A binder to this site on the Hpt domain-containing protein of Breoghania sp. faced a problem of mixed chemistry. The largely helical surface interspersed acidic and basic side chains with nonpolar ones, so any partner had to cover hydrocarbon while accommodating charges that are costly to remove from water. All structures here were models, and the effects on binding were estimated from them without experimental testing.

Target sequence: MSQTEQATWNDLYETLRAKYLKAMPERLETLEAMLREIEHCEDPGLLREDLTFHAHKIVGSGKTYGFDAISAQARRLEDALRDFSLTLDEATRPAGALIKECRKVISSGPTG

Starting binder, a nanobody of 112 residues: EVQLVESGGGLVQAGGSLRLSCVASGIDVDDHYLAWYRQPPGNERDWVATILPHMPVYADSVKGRFTVSRDNAKNTLYLQMNSLEPEDTATYYCWDQDFNIWGQGTLVTVSS

Predicted complex (target, then binder):
Amino acid sequence: MSQTEQATWNDLYETLRAKYLKAMPERLETLEAMLREIEHCEDPGLLREDLTFHAHKIVGSGKTYGFDAISAQARRLEDALRDFSLTLDEATRPAGALIKECRKVISSGPTG
Amino acid sequence: EVQLVESGGGLVQAGGSLRLSCVASGIDVDDHYLAWYRQPPGNERDWVATILPHMPVYADSVKGRFTVSRDNAKNTLYLQMNSLEPEDTATYYCWDQDFNIWGQGTLVTVSS
Repeated sequence: MSQTEQATWNDLYETLRAKYLKAMPERLETLEAMLREIEHCEDPGLLREDLTFHAHKIVGSGKTYGFDAISAQARRLEDALRDFSLTLDEATRPAGALIKECRKVISSGPTG
Repeated sequence: EVQLVESGGGLVQAGGSLRLSCVASGIDVDDHYLAWYRQPPGNERDWVATILPHMPVYADSVKGRFTVSRDNAKNTLYLQMNSLEPEDTATYYCWDQDFNIWGQGTLVTVSS
């Protein structure tokens, strides 16, 4: 791969990182909507599976785009959700820290 | 190239029903978080609903009246809108969270 091709790949990465950050408010809204369903859902087991999947995707995407704090908090949430000794309410408590990190990134922009 | 194309909008009387479609290409609708948003005239986009792997989640203002679903064979996301109110008047957009891709929108006008 030439230096010009490597520079092109680096520019694409920064573009994708900026797009990922731009969608963070909507991404956070999805998480908050799922958390609101805890009190009203008819099948908490299925909601737990969907929450686990959502947290898992955030772990991966956070690592991919260099948002390590987000990825770390998403990992804590995912680990709690996979711990079936915890109730759903207990397992979702780490979501607060994840939400806080997402909001911090939204307010700070790409470098924060 | 990833594209989302909404259709099915139109003019409908209050109390009526309408079904919107979002046809996806370049992604599989069962592998992505897809959502409906709407933009009322002169206002910002508002979240309407998101379809998760096992269940949808809805904004309070549409819960019980709107239903999201998908047809994996047609690679299409649907929004069934019942008991429409004039306040539902908006351009409706399909959104892919993973790539932050928006459709072009389809206009729904609800007359009293």

Residues were numbered sequentially along each chain, not by an antibody scheme. Each round was built on, and compared with, the best design so far, called the current lead.

## Round 1: Thr50Tyr/Asn100His

Binder Thr50, in CDR2, grazed target Thr30, while Asn100, in CDR3, rested against target Ala23. Introducing Thr50Tyr/Asn100His gave a decline in predicted binding, and the starting design was kept. The variant could not be placed reliably on the target, leaving the cause unresolved.

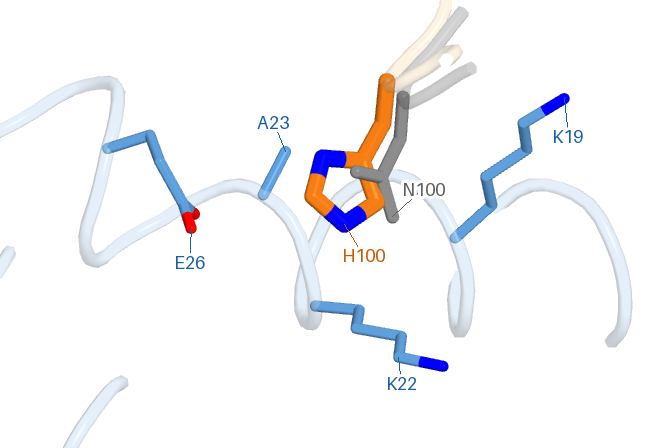
Asn100His near target Lys19 and Ala23, with the old side chain gray, the new one orange and target residues blue. The close-ups each come from a single predicted structure, whose polar contacts are dashed; the discussion ignores those that don't recur across predictions.

## Round 2: Leu52Gly

Leu52, in the binder's CDR2, lay against target Met34 and Asp50. When Leu52Gly was applied, predicted binding went up sharply, and the variant became the current lead. Glycine only brushed Asp50, but binder Tyr33 shifted from target Thr30 to Met34 and Lys57. Removing the leucine probably relieved crowding and let this ring settle closer to the helices.

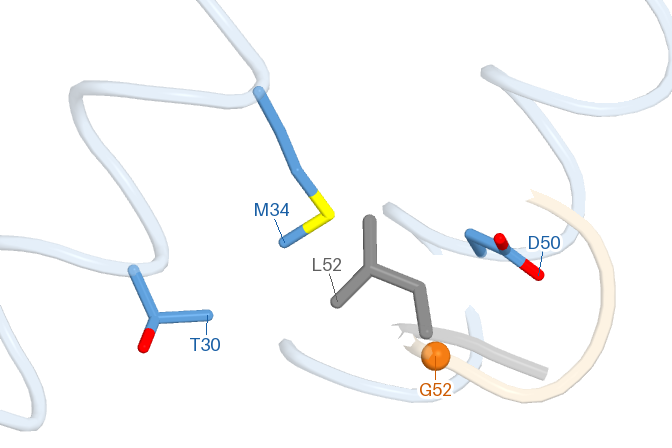
Leu52Gly with target Thr30, Met34 and Asp50.

## Round 3: Val57Leu

Binder Val57, also in CDR2, touched target Ala33, Met34 and Glu37. With Val57Leu in place, predicted binding was stronger, and the replacement was carried forward. Leucine kept the same partners, while binder Asp31 gained contact with target Phe53 and a backbone hydrogen bond to target Lys57. The longer side chain may have filled this mostly nonpolar patch better and subtly reseated the binder.

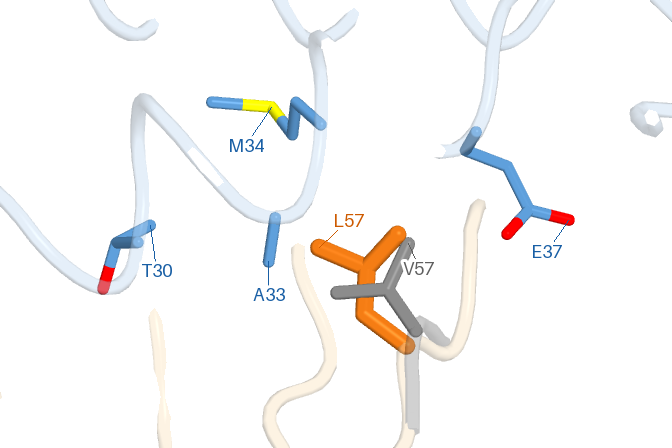
Val57Leu with target Ala33, Met34 and Glu37.

## Round 4: Tyr33His

Binder Tyr33, in CDR1, contacted target Met34, Phe53, His54 and Lys57 and hydrogen-bonded to the backbone of target Asp50 and His54. Introducing Tyr33His brought a steep decline in predicted binding. Histidine lost those hydrogen bonds and the Lys57 contact, and binder Asp31 disengaged. The smaller, more polar ring presumably filled the space poorly.

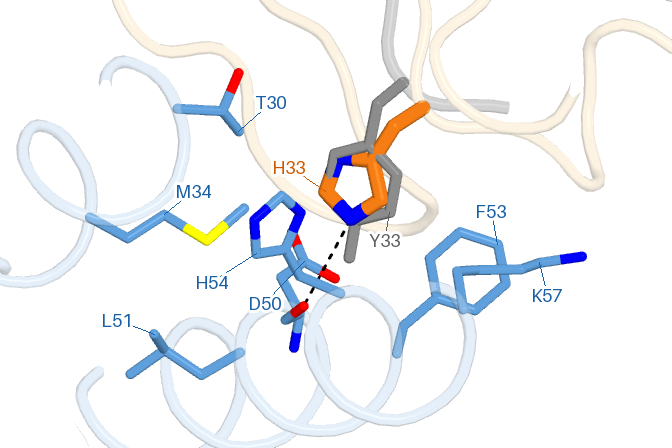
Tyr33His with target Met34, Phe53, His54 and Lys57.

## Round 5: His54Arg/Leu57Pro

Binder His54, in CDR2, lay against target Leu46, Glu49 and Asp50, hydrogen-bonding to Asp50 through backbone and side chain; Leu57 covered target Ala33, Met34 and Glu37. When His54Arg/Leu57Pro was applied, predicted binding went down sharply. No dependable model of the complex emerged. Proline, which restricts the backbone and lacks an amide hydrogen, may have distorted the loop, although this pair could not establish that.

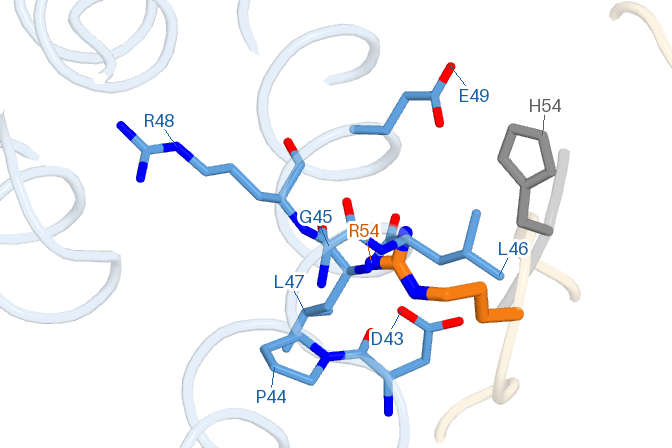
His54Arg, with the variant laid onto the earlier design's pose, near target Leu46, Leu47 and Glu49.

## Round 6: Leu57Gln

Binder Leu57 still covered target Ala33, Met34 and Glu37. With Leu57Gln in place, predicted binding was much weaker than for the current lead. Glutamine touched Ala33 and Met34 but left Glu37, and binder Asp31 again lost its contacts. A polar amide was probably a poor substitute for hydrocarbon against alanine and methionine.

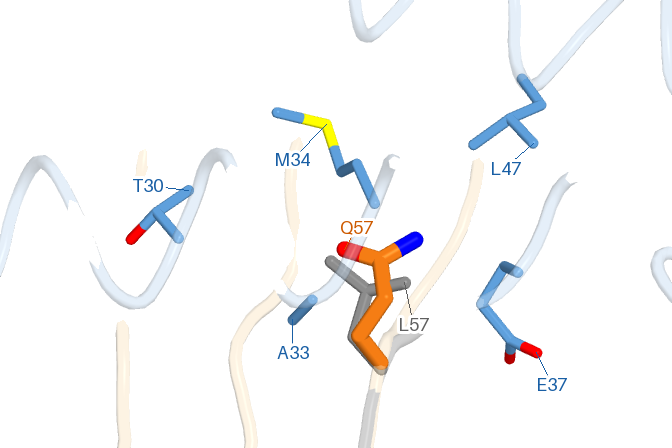
Leu57Gln with target Ala33, Met34 and Glu37.

## Round 7: His54Arg

Binder His54, hydrogen-bonded to target Asp50 beside Leu46 and Glu49, was now replaced alone. Introducing His54Arg gave no appreciable shift in predicted binding, and histidine was kept. Arginine formed a salt bridge with Glu49 but gave up the hydrogen bonds to Asp50, apparently an even exchange. This pointed to proline as the likelier liability in round 5.

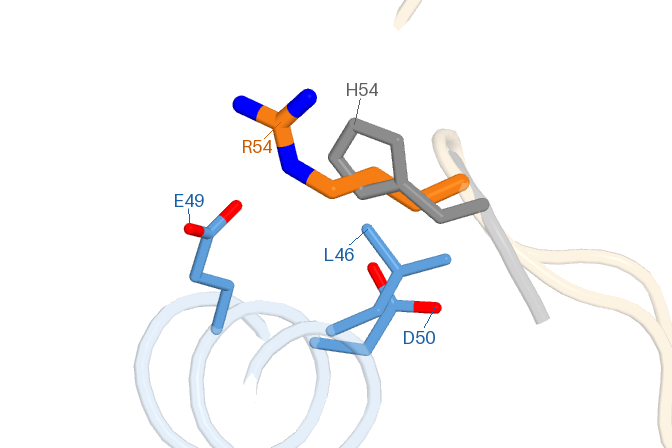
His54Arg with target Leu46, Glu49 and Asp50.

## Round 8: Tyr33Phe/Leu57Asn

Binder Tyr33 hydrogen-bonded to the target backbone at Asp50 and His54, and Leu57 spanned target Ala33, Met34 and Glu37. When Tyr33Phe/Leu57Asn was applied, predicted binding fell steeply. Phenylalanine could not make those bonds but remained broadly engaged, whereas asparagine touched only Glu37. Uncovering the nonpolar patch was a plausible cause, given round 6, but the two effects were not separated.

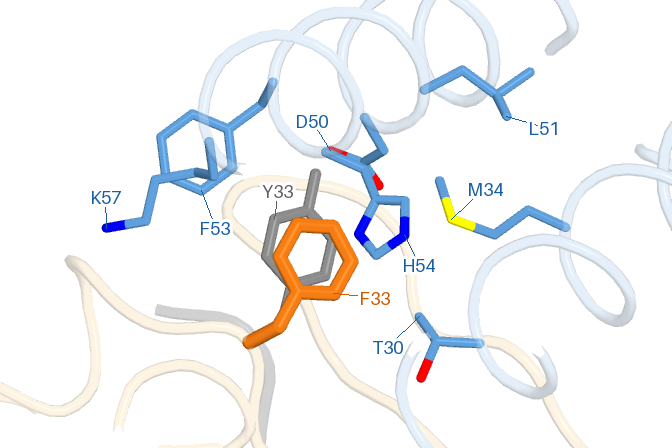
Tyr33Phe with target Thr30, Met34, Asp50, Phe53 and His54.

## Round 9: Gln97Thr

Gln97, in the binder's CDR3, lay against target Arg27 and Thr30 and hydrogen-bonded to target Thr30 and His54. With Gln97Thr in place, predicted binding was far weaker. The model yielded no trustworthy arrangement, but the short, branched threonine probably could not span the same partners.

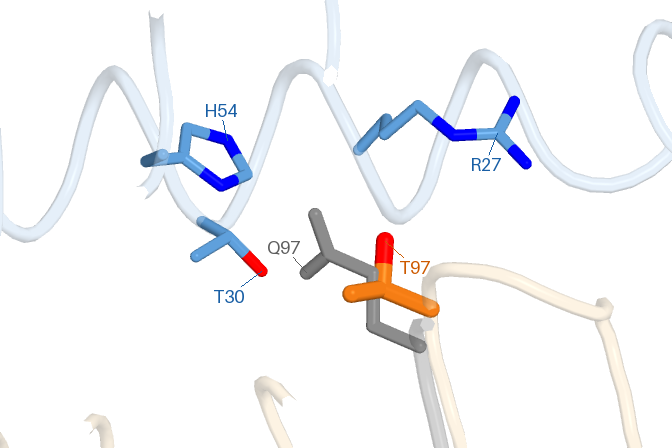
Gln97Thr with target Arg27, Thr30 and His54.

## Round 10: Tyr33Met/Asp98Thr

Binder Tyr33 reached from target Met34 to Lys57, and Asp98, in CDR3, formed a salt bridge with that lysine. Introducing Tyr33Met/Asp98Thr produced a large decline in predicted binding. Methionine retained only target Met34 and Phe53, while threonine merely skimmed Arg27 and Lys57. Losing the ring, the charge pair or both could have been responsible.

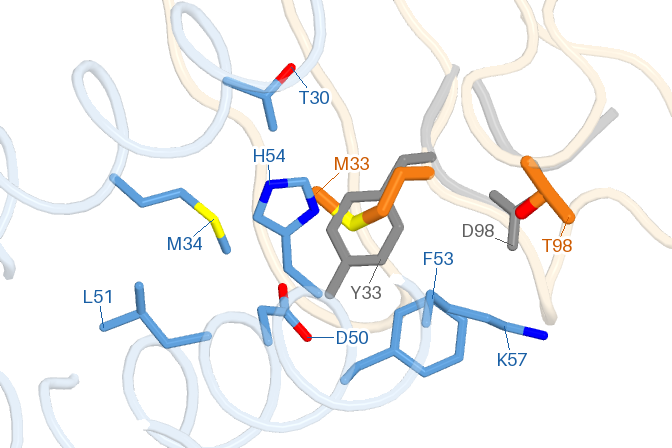
Tyr33Met/Asp98Thr with target Met34, Phe53, His54 and Lys57.

## Round 11: Gln97Asn

The amide of binder Gln97 linked target Thr30 and His54. When Gln97Asn was applied, predicted binding dropped markedly. Asparagine made only a backbone hydrogen bond to target Arg27. Because it offered the same amide on a chain one methylene shorter, reach appeared to matter here, consistent with the threonine result.

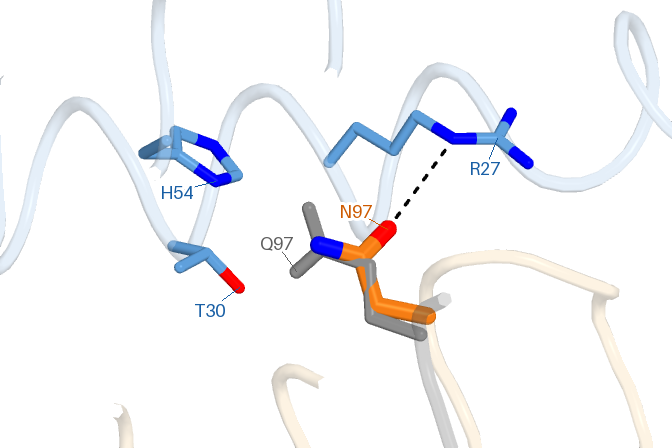
Gln97Asn with target Arg27, Thr30 and His54.

## Round 12: Leu57Phe/Asn100His

Binder Leu57 rested on target Ala33, Met34 and Glu37, and Asn100 now hydrogen-bonded to the backbone of target Lys19. With Leu57Phe/Asn100His in place, predicted binding was about the same, and the current lead was retained. Phenylalanine kept leucine's partners and added target Leu47, while histidine traded the hydrogen bond for contact with Lys19 and Ala23. Position 57 seemed to accept a larger nonpolar group, although opposing effects might have cancelled.

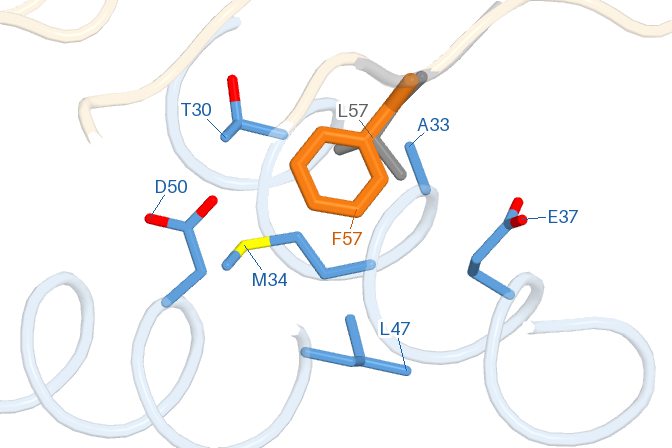
Leu57Phe with target Ala33, Met34, Glu37 and Leu47.

## Round 13: Gln97Ser/Asp98Glu

Binder Gln97 hydrogen-bonded to target Thr30 and His54, while Asp98 paired with target Lys57. Introducing Gln97Ser/Asp98Glu led to a severe decline in predicted binding. The variant had no well-defined placement. Serine fitted the pattern of short residues faring poorly at position 97, so little could be inferred about the charge-preserving glutamate.

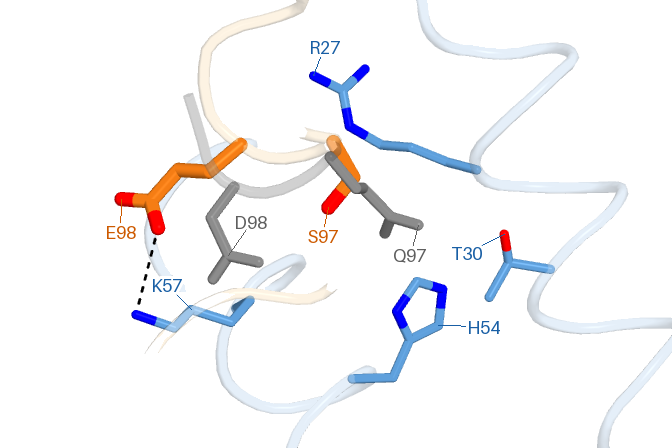
Gln97Ser/Asp98Glu with target Arg27, Thr30, His54 and Lys57.

## Round 14: Trp95Ser

Trp95, at the base of the binder's CDR3, leaned against target Glu26. When Trp95Ser was applied, predicted binding went down substantially. Serine scarcely reached Glu26, and binder Tyr33 lost its contact with target Met34 and its hydrogen bond to the backbone of target His54. These distant changes suggested that the indole also supported the binder's loops or overall orientation.

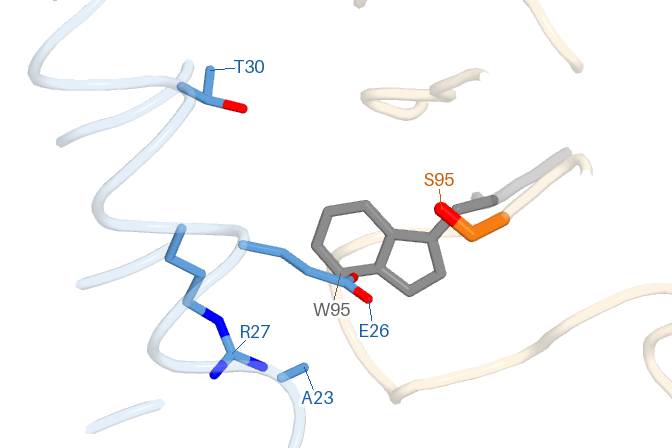
Trp95Ser with target Ala23, Glu26 and Arg27.

## Round 15: Asp31Trp/Tyr33Phe

In CDR1, binder Asp31 touched target Phe53 and made a backbone hydrogen bond to target Lys57, while Tyr33 hydrogen-bonded to the backbone of target Asp50 and His54. With Asp31Trp/Tyr33Phe in place, predicted binding was stronger, and this variant became the current lead.

Tryptophan preserved the aspartate's interactions, and phenylalanine contacted target Thr30, Met34, Asp50, Phe53, His54 and Lys57. An indole may have suited Phe53 better than a carboxylate did, but neither replacement could be credited alone. The tyrosine hydroxyl was dispensable in this setting, which strengthened the suspicion against asparagine in round 8.

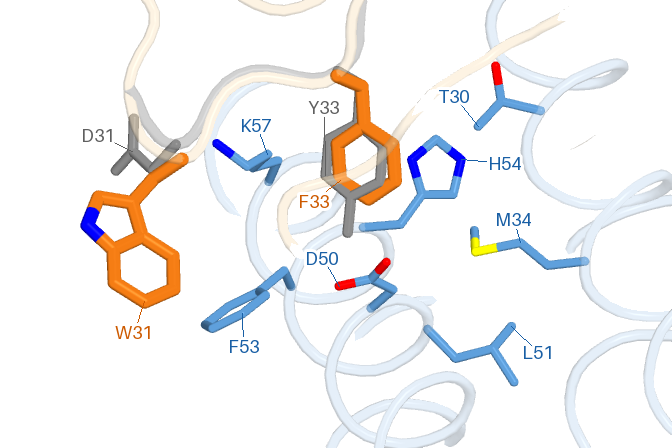
Asp31Trp/Tyr33Phe with target Thr30, Met34, Asp50, Phe53, His54 and Lys57.

## Round 16: Phe33Val

Binder Phe33 sat between target Thr30 and Met34 on one side and Asp50, Phe53, His54 and Lys57 on the other. Introducing Phe33Val caused a large decline in predicted binding. Valine made only marginal contact with target Thr30, His54 and Lys57. Nonpolar character was apparently insufficient without the breadth of a ring.

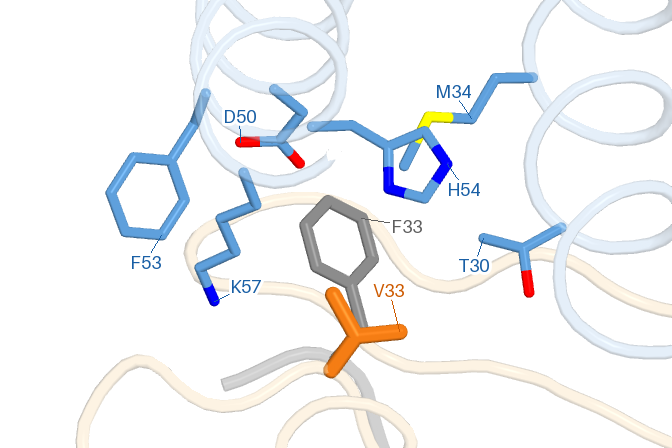
Phe33Val with target Thr30, Met34, His54 and Lys57.

## Round 17: Gly52Leu/Asp98Ser

Binder Gly52 lightly touched target Asp50, and Asp98 held its salt bridge to target Lys57. When Gly52Leu/Asp98Ser was applied, predicted binding fell sharply. Leucine returned to target Met34 and Asp50, binder Phe33 lost Asp50, and Trp31 disengaged; serine found no lasting partner. Renewed crowding agreed with round 2, although the missing salt bridge may also have contributed.

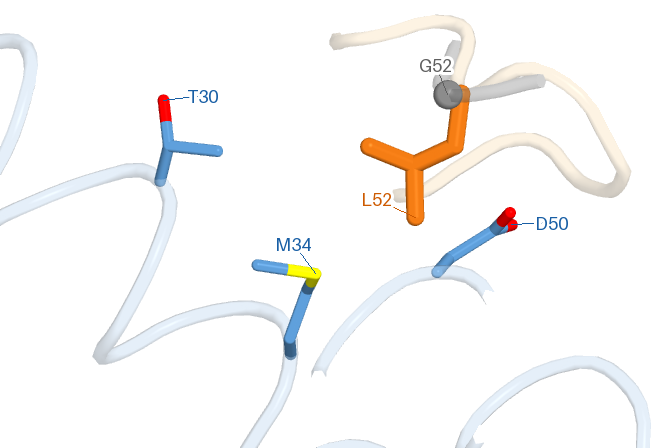
Gly52Leu with target Thr30, Met34 and Asp50.

## Round 18: Phe33Trp

Binder Phe33 again bridged the surface from target Thr30 and Met34 to Phe53 and Lys57. With Phe33Trp in place, predicted binding was about the same, and phenylalanine was kept. Tryptophan touched the same target residues, but binder Pro53, His54 and Met55 each gave up an interaction. The larger ring seemed to fit, perhaps at some cost to CDR2.

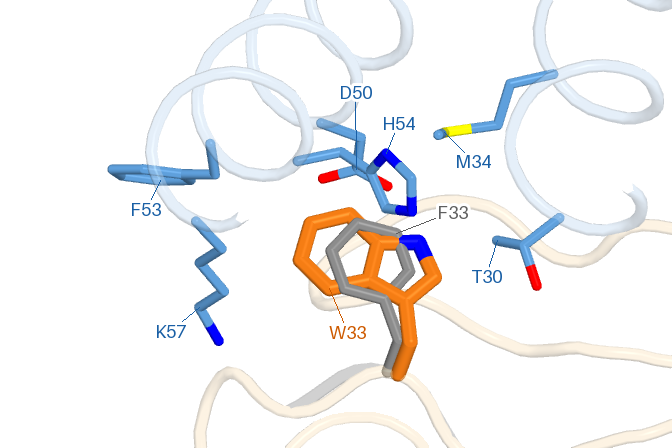
Phe33Trp with target Thr30, Met34, Asp50, Phe53, His54 and Lys57.

## The resulting design and the demands of the site

The best design overall came from round 15 and carried Asp31Trp/Tyr33Phe/Leu52Gly/Val57Leu. Its interface was modelled with confidence, and its predicted binding was far stronger than that of the starting nanobody.

Final sequence: EVQLVESGGGLVQAGGSLRLSCVASGIDVDWHFLAWYRQPPGNERDWVATIGPHMPLYADSVKGRFTVSRDNAKNTLYLQMNSLEPEDTATYYCWDQDFNIWGQGTLVTVSS

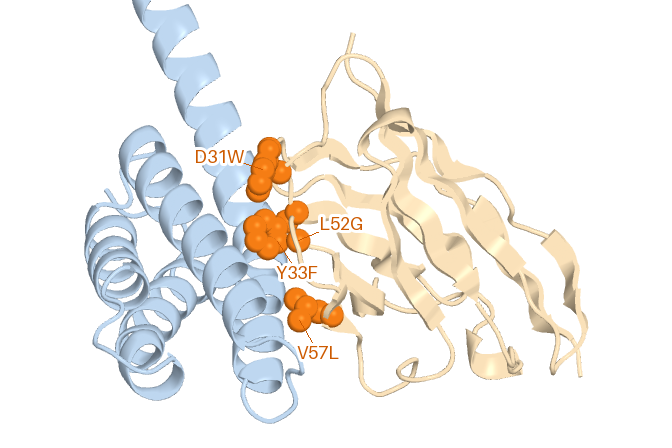
The whole final complex, with the target pale blue, the binder pale orange and side chains that differ from the start as orange spheres.

The predictions favored a large aromatic ring at binder position 33, spanning target Met34, Phe53 and His54, with glycine at position 52 apparently leaving it room. Position 57 was best served by a sizeable nonpolar residue such as leucine against target Ala33 and Met34. Tryptophan suited position 95, beside target Glu26, and was favored at position 31, against target Phe53, though only tested there alongside Phe33.

Among polar positions, the predictions favored the reach of binder Gln97 toward target Thr30 and His54. They also supported keeping Asp98 opposite target Lys57, although it was never replaced alone, and allowed histidine or arginine at position 54, facing target Glu49 and Asp50. They argued against smaller side chains at binder positions 33, 95 and 97, the bulk of leucine at 52, and polar amides or, less certainly, proline at 57.